# Substitutions in a nanobody against an archaeal glutaredoxin domain protein

A cysteine sits in an acidic loop of the target, a glutaredoxin domain-containing protein from Archaea, and offers its backbone for a hydrogen bond to our binder, a nanobody. All structures and binding outcomes here are computational estimates, and none has been measured.

Target sequence: MDVTIYTKKDCDRCKAMKEFLNKYDISYTEKDIMNPEVGSELVKNDYITEHFCDENECIVITPVINIDGKWMYKEFFGINGFAEYRAKRFFNIG

Starting nanobody: QVQLVESGGGLVQVGGSLRLSCVVSGSAFHLNRVGWYRQAPGKRREMVADIKPNDKTDYAGSVKGRFTISRDNAKKTSYLQMNNVKPEDTGVYYCRLDSKDTYWGQGTQVTVSS

Here is the predicted structure of the unmutated complex.
Amino acid sequence: MDVTIYTKKDCDRCKAMKEFLNKYDISYTEKDIMNPEVGSELVKNDYITEHFCDENECIVITPVINIDGKWMYKEFFGINGFAEYRAKRFFNIG
Amino acid sequence: QVQLVESGGGLVQVGGSLRLSCVVSGSAFHLNRVGWYRQAPGKRREMVADIKPNDKTDYAGSVKGRFTISRDNAKKTSYLQMNNVKPEDTGVYYCRLDSKDTYWGQGTQVTVSS
């Protein structure tokens, strides 16, 4: 399972997701969207521009999550932020 | 703080070329829409061109085919290449950055002479 998370500084949702992944020993690659190389490549993806951008800027919400080539958000986040129950279900934990 | 500094303005002959630059600091430039606007004496500031984070561009009809907007995200710089300039291109050219807020540079004067 190839987990990549795209994060930025001062992101509570990013912190919650990383704490979960660390707690259950799930390996992941973290990429900082504030790095121009990372951010520039991410925003050229049509899925990202359709779902993570508004008319003025891109990546209006973090983290952006890719698992085995699939972009994900609602599998881990709900109205109240990080949804640990959803994440456990996705990763088939207990 | 976000700061935008335009340069490259000056005097150019009709039919000539000029390249404007806008250097941006204090932002995640690569994630922002960048635009060029202009204002001639006695007229409203009007859009000339813009470029989105995905490099998609849009142009005012009056400059399409003559002007090209581009960006270099590593240098946090946007360029406006002005070719085949006309007298009606005379004005102060402003760089605009869109994020949570809208930011403007101080402008650079372009004067097209015959």
């Amino acid at each position: 399972m190839d987990v990549t998370i795209y994060t930025k500084k001062d992101c509570d949702r990013c912190k919650a997701m990383k704490e979960f992944l660390n707690k259950y020993d799930i390996s992941y690659t973290e990429k900082d969207i504030m790095n121009p190389e990372v951010g520039s490549e991410l925003v050229k993806n049509d899925y990202i521009t359709e779902h993570f951008c508004d008319e003025n800027e891109c990546i209006v919400i973090t983290p952006v999550i890719n698992i085995d080539g699939k972009w994900m958000y609602k599998e881990f986040f709900g109205i109240n932020g990080f949804a640990e129950y959803r994440a456990k279900r996705f990763f088939n934990i207990g | 703080q976000v700061q935008l500094v335009e340069s490259g303005g000056g005097l150019v002959q009709v039919g000539g070329s000029l390249r404007l630059s806008c250097v941006v600091s204090g932002s995640a430039f690569h994630l922002n829409r960048v635009g060029w606007y202009r204002q001639a004496p006695g007229k409203r500031r009007e859009m000339v061109a813009d470029i989105k984070p995905n490099d998609k561009t849009d142009y005012a009809g009056s400059v399409k085919g003559r002007f090209t907007i581009s960006r270099d995200n590593a240098k946090k710089t946007s360029y406006l290449q002005m070719n085949n300039v006309k007298p009606e291109d005379t004005g102060v050219y402003y760089c605009r950055l869109d994020s949570k807020d809208t930011y403007w540079g101080q402008g650079t004067q372009v004067t097209v002479s015959s």

Residues are numbered sequentially along each chain, not by an antibody scheme. The target's Cys58 pairs with Leu31 in CDR1, the binder's first binding loop, and this leucine initially rests against target Ile33, Gly39 and Ile59. CDR2 meets target Val43, Thr49 and Cys58, CDR3 reaches target Asn56, and the binder's framework Asn73 hydrogen-bonds to target Ser40.

Each mutant is built from and compared with the parent sequence, the best design up to that point. All substitutions are in the binder.

Mutant 1. Pro53Val/Ser99Gln replaces a CDR2 proline lying against target Val43 and Cys58, and a CDR3 serine that grazes target Asn56 and Glu57. The pair likely makes the nanobody a looser binder than the parent sequence. Valine keeps the proline's partners and glutamine leans on Glu57, so the contacts do not explain the loss.

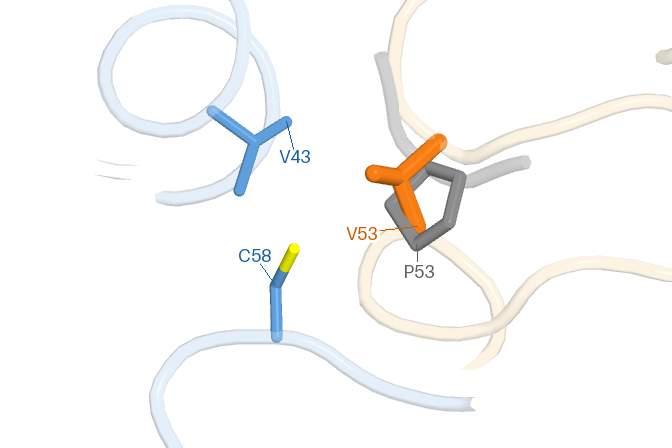
Pro53Val beside target Val43 and Cys58, with the old side chain gray, the new one orange and target residues blue. Only one of the repeated predictions is pictured each time, with dashes for its possible hydrogen bonds; only those that persist from model to model count as bonds in the text.

Mutant 2. Asp98Phe changes a CDR3 aspartate that rests on target Asn56. The predicted effect on affinity is beneficial, and Phe98 joins the parent sequence. The ring touches the same asparagine. It may cover that residue more fully, and removing a negative charge near an acidic loop could also help.

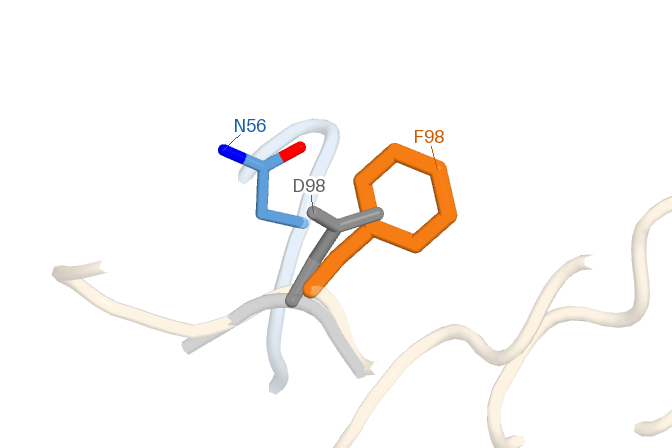
Asp98Phe beside target Asn56.

Mutant 3. His30Tyr/Leu31Phe alters two CDR1 neighbors. The histidine hydrogen-bonds to the target's Ile33 backbone and touches its Met34, Pro36 and Gly39, while the leucine now meets Gly39 and pairs with Cys58. Compared with the parent sequence, this variant's predicted binding is judged worse. Tyrosine adds a bond to the Met34 backbone but stops packing against that residue, and phenylalanine gains packing on target Ile33, Val43, Cys58 and Ile59. Extra contacts need not mean a better fit, and either substitution could be responsible.

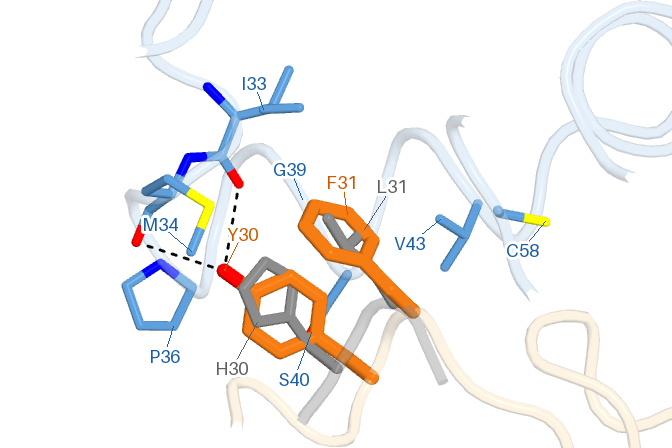
His30Tyr/Leu31Phe among target Ile33, Met34, Pro36, Gly39, Val43 and Cys58.

Mutant 4. Pro53Ala/Asn54Gln changes the CDR2 proline on target Val43 and Cys58 and the asparagine on target Thr49. Under these substitutions, the interface is expected to become neither stronger nor weaker, and the parent sequence stays. Alanine keeps only Cys58, while glutamine still reaches Thr49. This suggests that the proline's contact with Val43 is dispensable here.

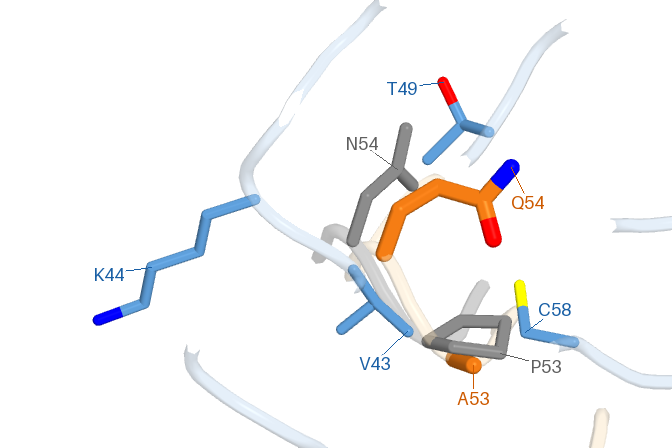
Pro53Ala/Asn54Gln near target Val43, Lys44, Thr49 and Cys58.

Mutant 5. His30Tyr alone replaces the histidine that bonds to target Ile33 and lies against Met34, Pro36 and Gly39. Set against the parent sequence, the variant is predicted to be a weaker binder. Tyrosine again trades Met34 packing for a backbone bond. Binder Leu31 shifts from target Gly39 to Ile59, and binder Asn73 loses its bond to target Ser40, so the larger ring may be nudging the nanobody out of place.

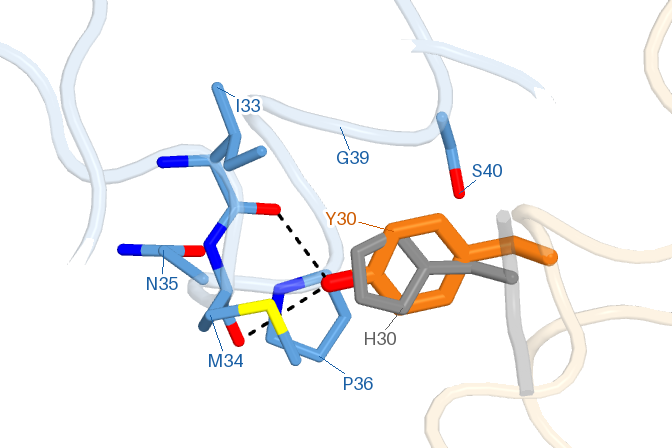
His30Tyr beside target Ile33, Met34, Pro36, Gly39 and Ser40.

Mutant 6. Ser99Leu swaps the serine that brushes target Asn56 and Glu57 for a hydrophobic residue. This likely makes binding looser than in the parent sequence. Leucine hardly reaches Glu57, and binder Arg33 loses a hydrogen bond to the target's Glu55 backbone. A greasy side chain probably finds little to bury itself against at this polar edge.

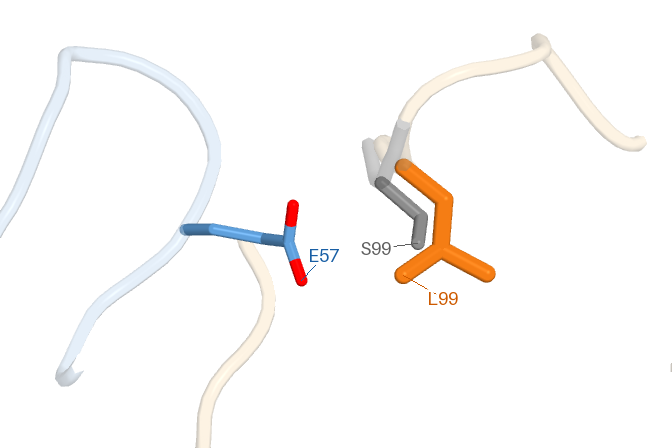
Ser99Leu near target Glu57.

Mutant 7. Leu31Phe/Pro53Tyr puts aromatic rings in place of the leucine at target Gly39 and Cys58 and the proline at target Val43 and Cys58. The computed effect on affinity is beneficial, and both substitutions are carried forward. Phenylalanine keeps the backbone bond and nestles among target Ile33, Gly39, Val43, Cys58 and Val60. Tyrosine spans target Val43, Cys53, Glu57 and Cys58 and hydrogen-bonds to the Asp54 backbone. Binder Lys100 gains a backbone bond to Glu57, although binder Asn54 leaves target Thr49 and binder Arg33 releases the target's Glu55 backbone. The rings plausibly fill the space between the target's helix and loop, but their contributions cannot be separated.

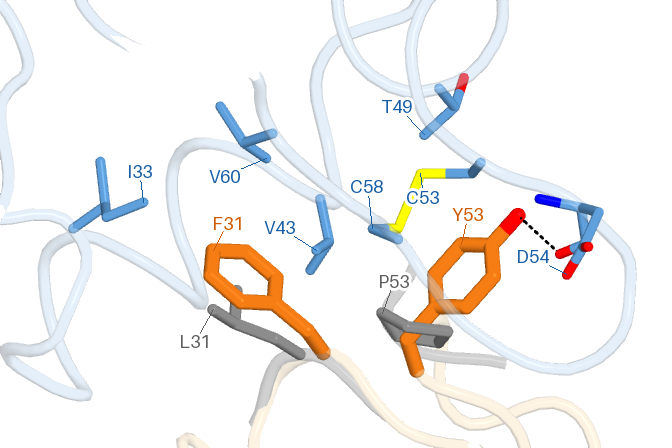
Leu31Phe/Pro53Tyr among target Ile33, Val43, Cys53, Asp54, Cys58 and Val60.

Mutant 8. Phe31Trp/Ser99Asn enlarges the ring in that hydrophobic patch and replaces a serine now hydrogen-bonded to target Glu57. Modelled against the parent sequence, its binding is judged far worse. Tryptophan keeps the old contacts, adds target Leu42 and bonds to the target's Ile33 backbone. Asparagine loses the Glu57 bond, and binder Tyr53 also parts from Glu57. Crowding by tryptophan, a poorer hold on the loop, or both could be the cause.

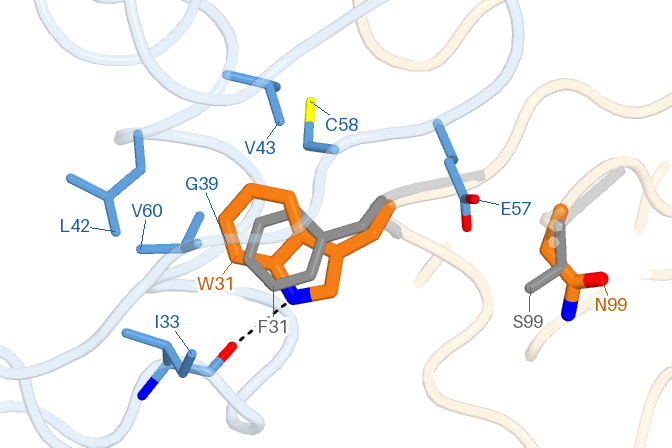
Phe31Trp/Ser99Asn with target Ile33, Leu42, Val43, Glu57, Cys58 and Val60.

Mutant 9. His30Tyr returns, with the binder's Phe31 and Tyr53 in place and the histidine still on target Ile33, Met34, Pro36 and Gly39. Under this substitution, the interface is predicted to become much weaker. Tyrosine bonds to the Ile33 and Met34 backbones, but Phe31 slides from target Val60 to Ile59 and the framework bond to target Ser40 disappears. Once more, the bigger ring seems to displace its neighbors.

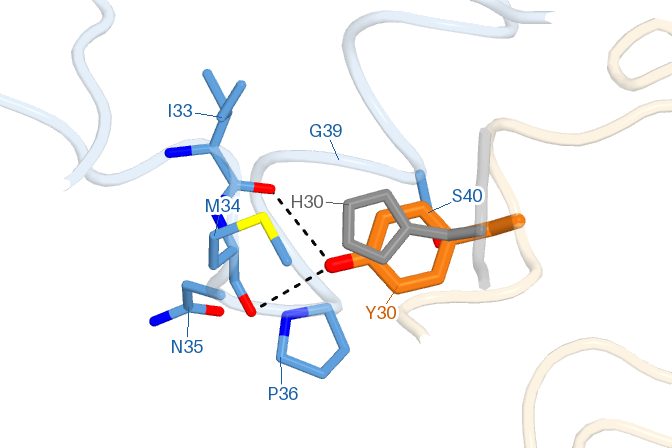
His30Tyr with target Ile33, Met34, Pro36, Gly39 and Ser40.

Mutant 10. Arg33Leu removes a CDR1 arginine that forms a salt bridge with target Glu55 and both touches and hydrogen-bonds to target Asn56. Set against the parent sequence, the variant is predicted to be an equivalent binder and is not kept. Leucine retains only the backbone pairing and packing with Asn56. The salt bridge apparently adds little, as is common where water competes for surface charges.

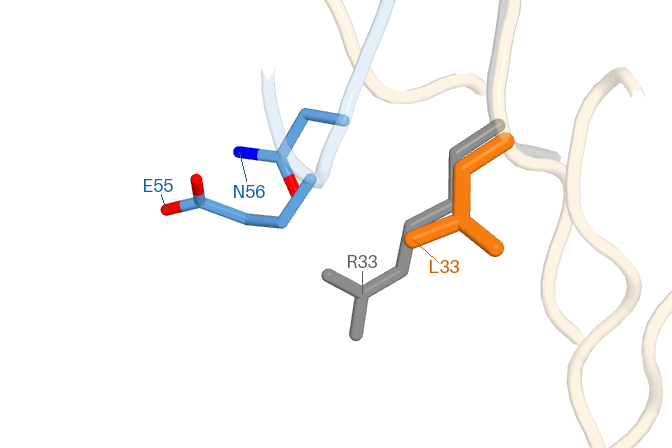
Arg33Leu beside target Glu55 and Asn56.

Mutant 11. Tyr53Gly/Ser99Pro removes the ring that bridges target Val43 and the acidic loop, along with the hydroxyl bonded to target Glu57. Together they likely make a far looser binder than the parent sequence. Glycine only skims Val43, and proline touches Glu57 without bonding. Binder Lys100 also loses its Glu57 bond, and binder His30 leaves target Pro36. Lost packing and altered backbone flexibility may both contribute.

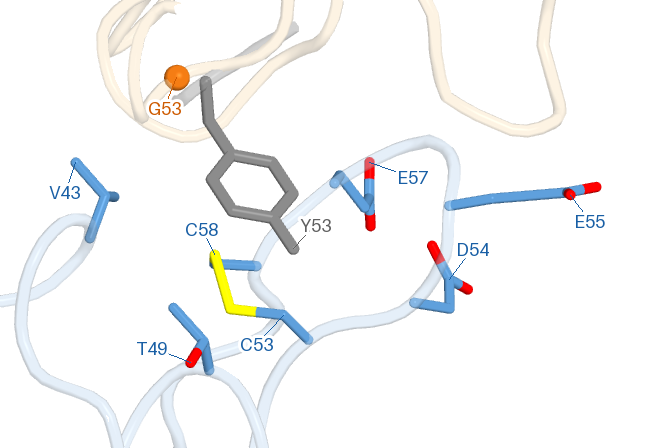
Tyr53Gly facing target Val43, Cys53, Asp54, Glu57 and Cys58.

Mutant 12. Phe31Asn/Lys100Asn replaces the ring among target Ile33, Val43 and Val60, and the CDR3 lysine whose backbone bonds to target Glu57. The expected effect on affinity is strongly detrimental. The nanobody adopts a different pose, with its Asn31 at target Tyr47 and Trp71 and its Asn100 at target Thr4, Asn66 and Trp71. One plausible reading is that a small polar residue cannot anchor CDR1 in the hydrophobic patch, though the lysine change may matter too.

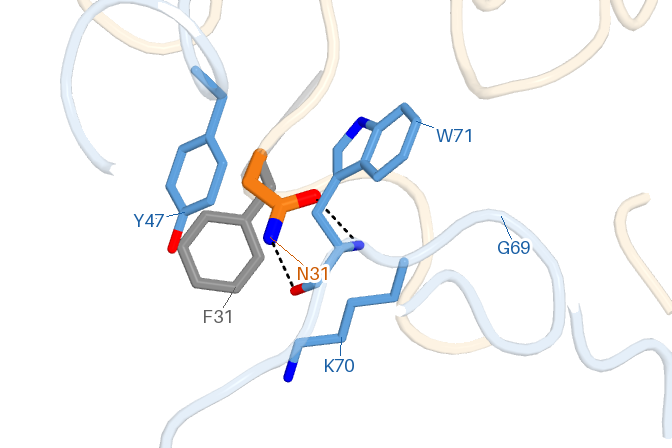
Phe31Asn near target Tyr47, Gly69, Lys70 and Trp71, with the old binder laid onto the new pose.

Mutant 13. Phe31Leu/Phe98Asn removes two rings, one in the hydrophobic patch and one on target Asn56. In the computed comparison with the parent sequence, binding is judged much worse. Leucine touches target Ile33, Gly39 and Ile59 but no longer packs against Val43, Cys58 or Val60. Asparagine still meets Asn56, while binder Ser99 loses its bond to target Glu57. Both smaller side chains probably bury less surface.

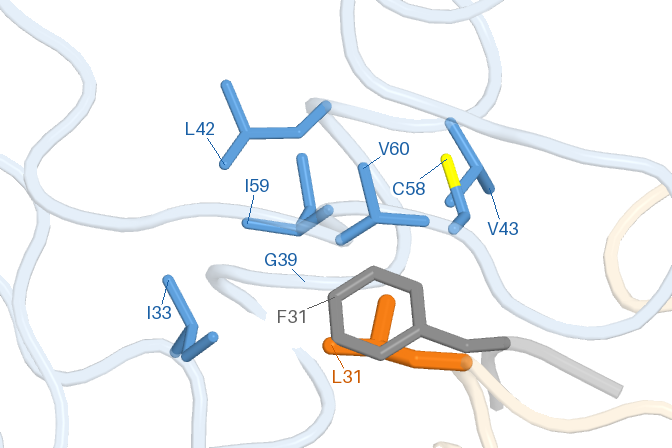
Phe31Leu among target Ile33, Gly39, Val43, Cys58, Ile59 and Val60.

Mutant 14. Arg33Lys/Thr57Pro changes the arginine at target Glu55 and Asn56, and a CDR2 threonine with no lasting target contact. Under this pair, the modelled interface becomes stronger, and both enter the parent sequence. Lysine reproduces the arginine's contacts, and proline has no steady partner either. Elsewhere, binder Asp55 gains a salt bridge to target Lys44 and binder Tyr53 reaches Asn56, while binder Ser99 loses its bond to target Glu57. Proline might stiffen CDR2 in a useful shape, but neither substitution is tested alone.

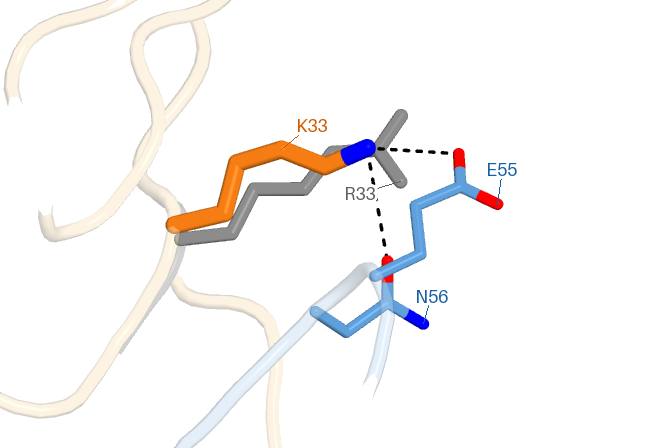
Arg33Lys beside target Glu55 and Asn56.

Mutant 15. His30Tyr/Lys33Arg replaces the histidine bonded to target Ile33 and the lysine paired with target Glu55. Set against the parent sequence, the variant is predicted to bind far more weakly. Tyrosine repeats its earlier contacts, and arginine bonds to the Glu55 backbone instead of forming a salt bridge. The bridge to target Lys44 vanishes, as does a bond from binder Asn32 to target Glu57. Tyrosine's earlier results make it a suspect, although arginine may share the blame.

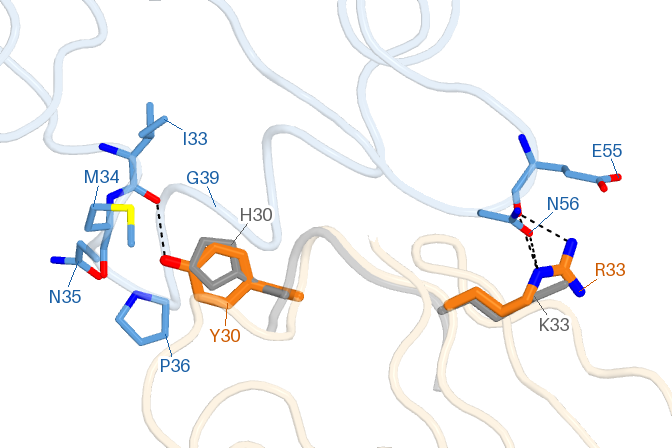
His30Tyr/Lys33Arg with target Ile33, Met34, Pro36, Glu55 and Asn56.

Mutant 16. Ala28Trp/Phe31Leu enlarges a CDR1 alanine on target Met34 and shrinks the residue in the hydrophobic patch. This likely leaves a much looser binder than the parent sequence. Tryptophan finds no new partner, and leucine again gives up target Val43 and Val60. Binder Ser99 regains its bond to target Glu57, but the bridge to target Lys44 and a bond from binder Lys33 to target Asn56 are lost. An underfilled patch is a plausible cause, with tryptophan's role unresolved.

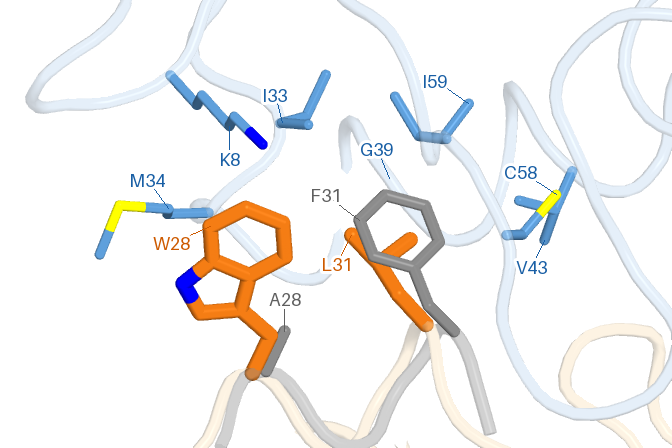
Ala28Trp/Phe31Leu near target Ile33, Met34, Gly39, Val43, Cys58 and Ile59.

Mutant 17. His30Lys/Lys52Asn changes the histidine at target Ile33, Met34, Pro36 and Gly39, and a CDR2 lysine resting on target Glu55. The predicted effect on affinity is severely detrimental. The nanobody cannot be placed reliably on the target, so there are no new contacts to explain the result.

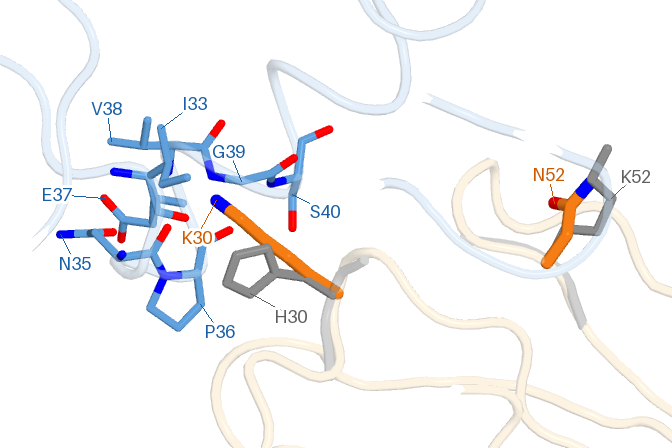
His30Lys/Lys52Asn laid onto the earlier design's pose, near target Ile33, Pro36, Gly39 and Ser40.

Mutant 18. Phe31Leu/Ser99Leu replaces the ring in the hydrophobic patch and a serine that now only grazes target Glu57. Against the parent sequence, predicted binding is judged far worse. Binder Leu31 keeps its backbone bond but packs against just Ile33 and Gly39 of the target. Binder Leu99 scarcely meets Glu57, and binder Asn32 loses its bond there. Ser99Leu was unfavorable alone, and thinner packing probably compounds it.

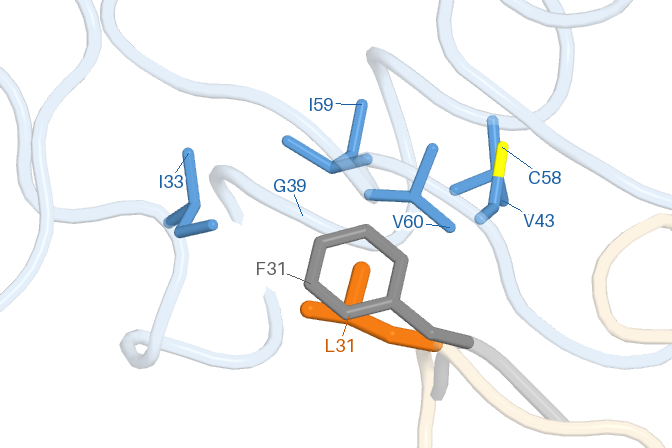
Phe31Leu beside target Ile33, Gly39, Val43, Cys58 and Val60.

Mutant 19. His30Ile puts a branched hydrocarbon in place of the histidine that bonds to target Ile33 and touches Met34, Pro36 and Gly39. Under this substitution, the interface is expected to become much weaker. Isoleucine's side chain cannot hydrogen-bond and lies against target Gly39, Ser40 and Val43 instead. Binder Phe31 trades target Val60 for Leu42 and Ile59, and bonds to target Asp54 and Glu57 disappear. Histidine thus appears to help align the wider interface.

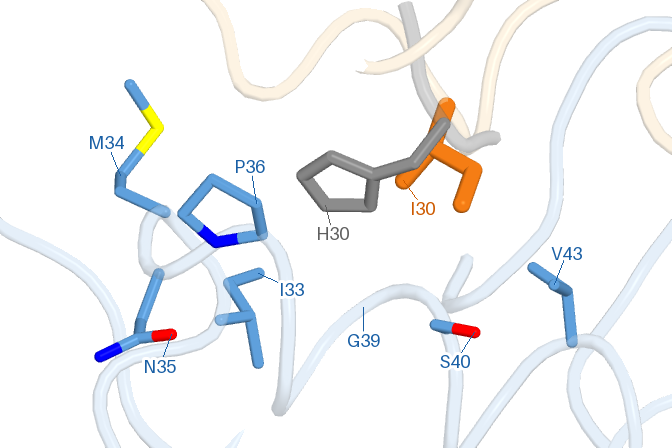
His30Ile among target Ile33, Met34, Pro36, Gly39, Ser40 and Val43.

The best design overall is mutant 14, which carries Leu31Phe/Arg33Lys/Pro53Tyr/Thr57Pro/Asp98Phe. It is predicted to bind far better than the starting nanobody, and its interface is modelled with confidence.

Final nanobody: QVQLVESGGGLVQVGGSLRLSCVVSGSAFHFNKVGWYRQAPGKRREMVADIKYNDKPDYAGSVKGRFTISRDNAKKTSYLQMNNVKPEDTGVYYCRLFSKDTYWGQGTQVTVSS

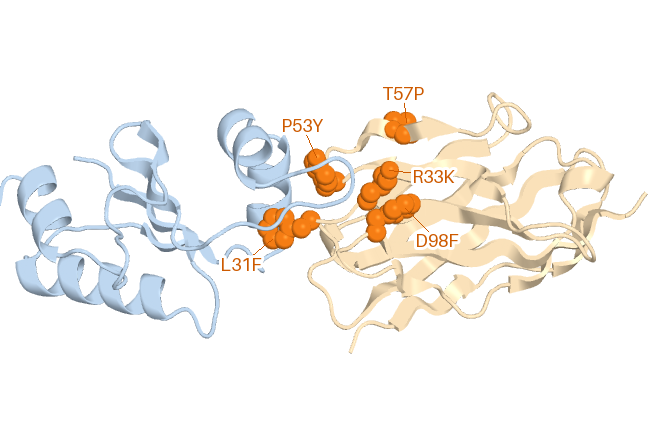
The final complex, with the target pale blue, the binder pale orange and side chains that differ from the start as orange spheres.

For this target, the predictions favor an interface carried by binder positions 30, 31 and 53. Position 30 suits histidine, a compact ring that both packs and bonds to the target's Ile33 backbone. Position 31 suits phenylalanine, which reaches target Val43 and Val60 while its backbone pairs with Cys58. Position 53 suits tyrosine, which lies along the acidic loop and bonds to its backbone. The evidence for these last two comes entirely from double substitutions.

Around that core, the predictions favor the binder's Phe98 over aspartate, and its Lys33 and Pro57 as a pair, although a charge at 33 does not appear essential. They argue against tyrosine or isoleucine at 30 and leucine at 99, where no mutant that replaces serine matches its parent. With the caution that double substitutions require, they also advise avoiding lysine at 30, glycine at 53, and leucine, asparagine or tryptophan at 31.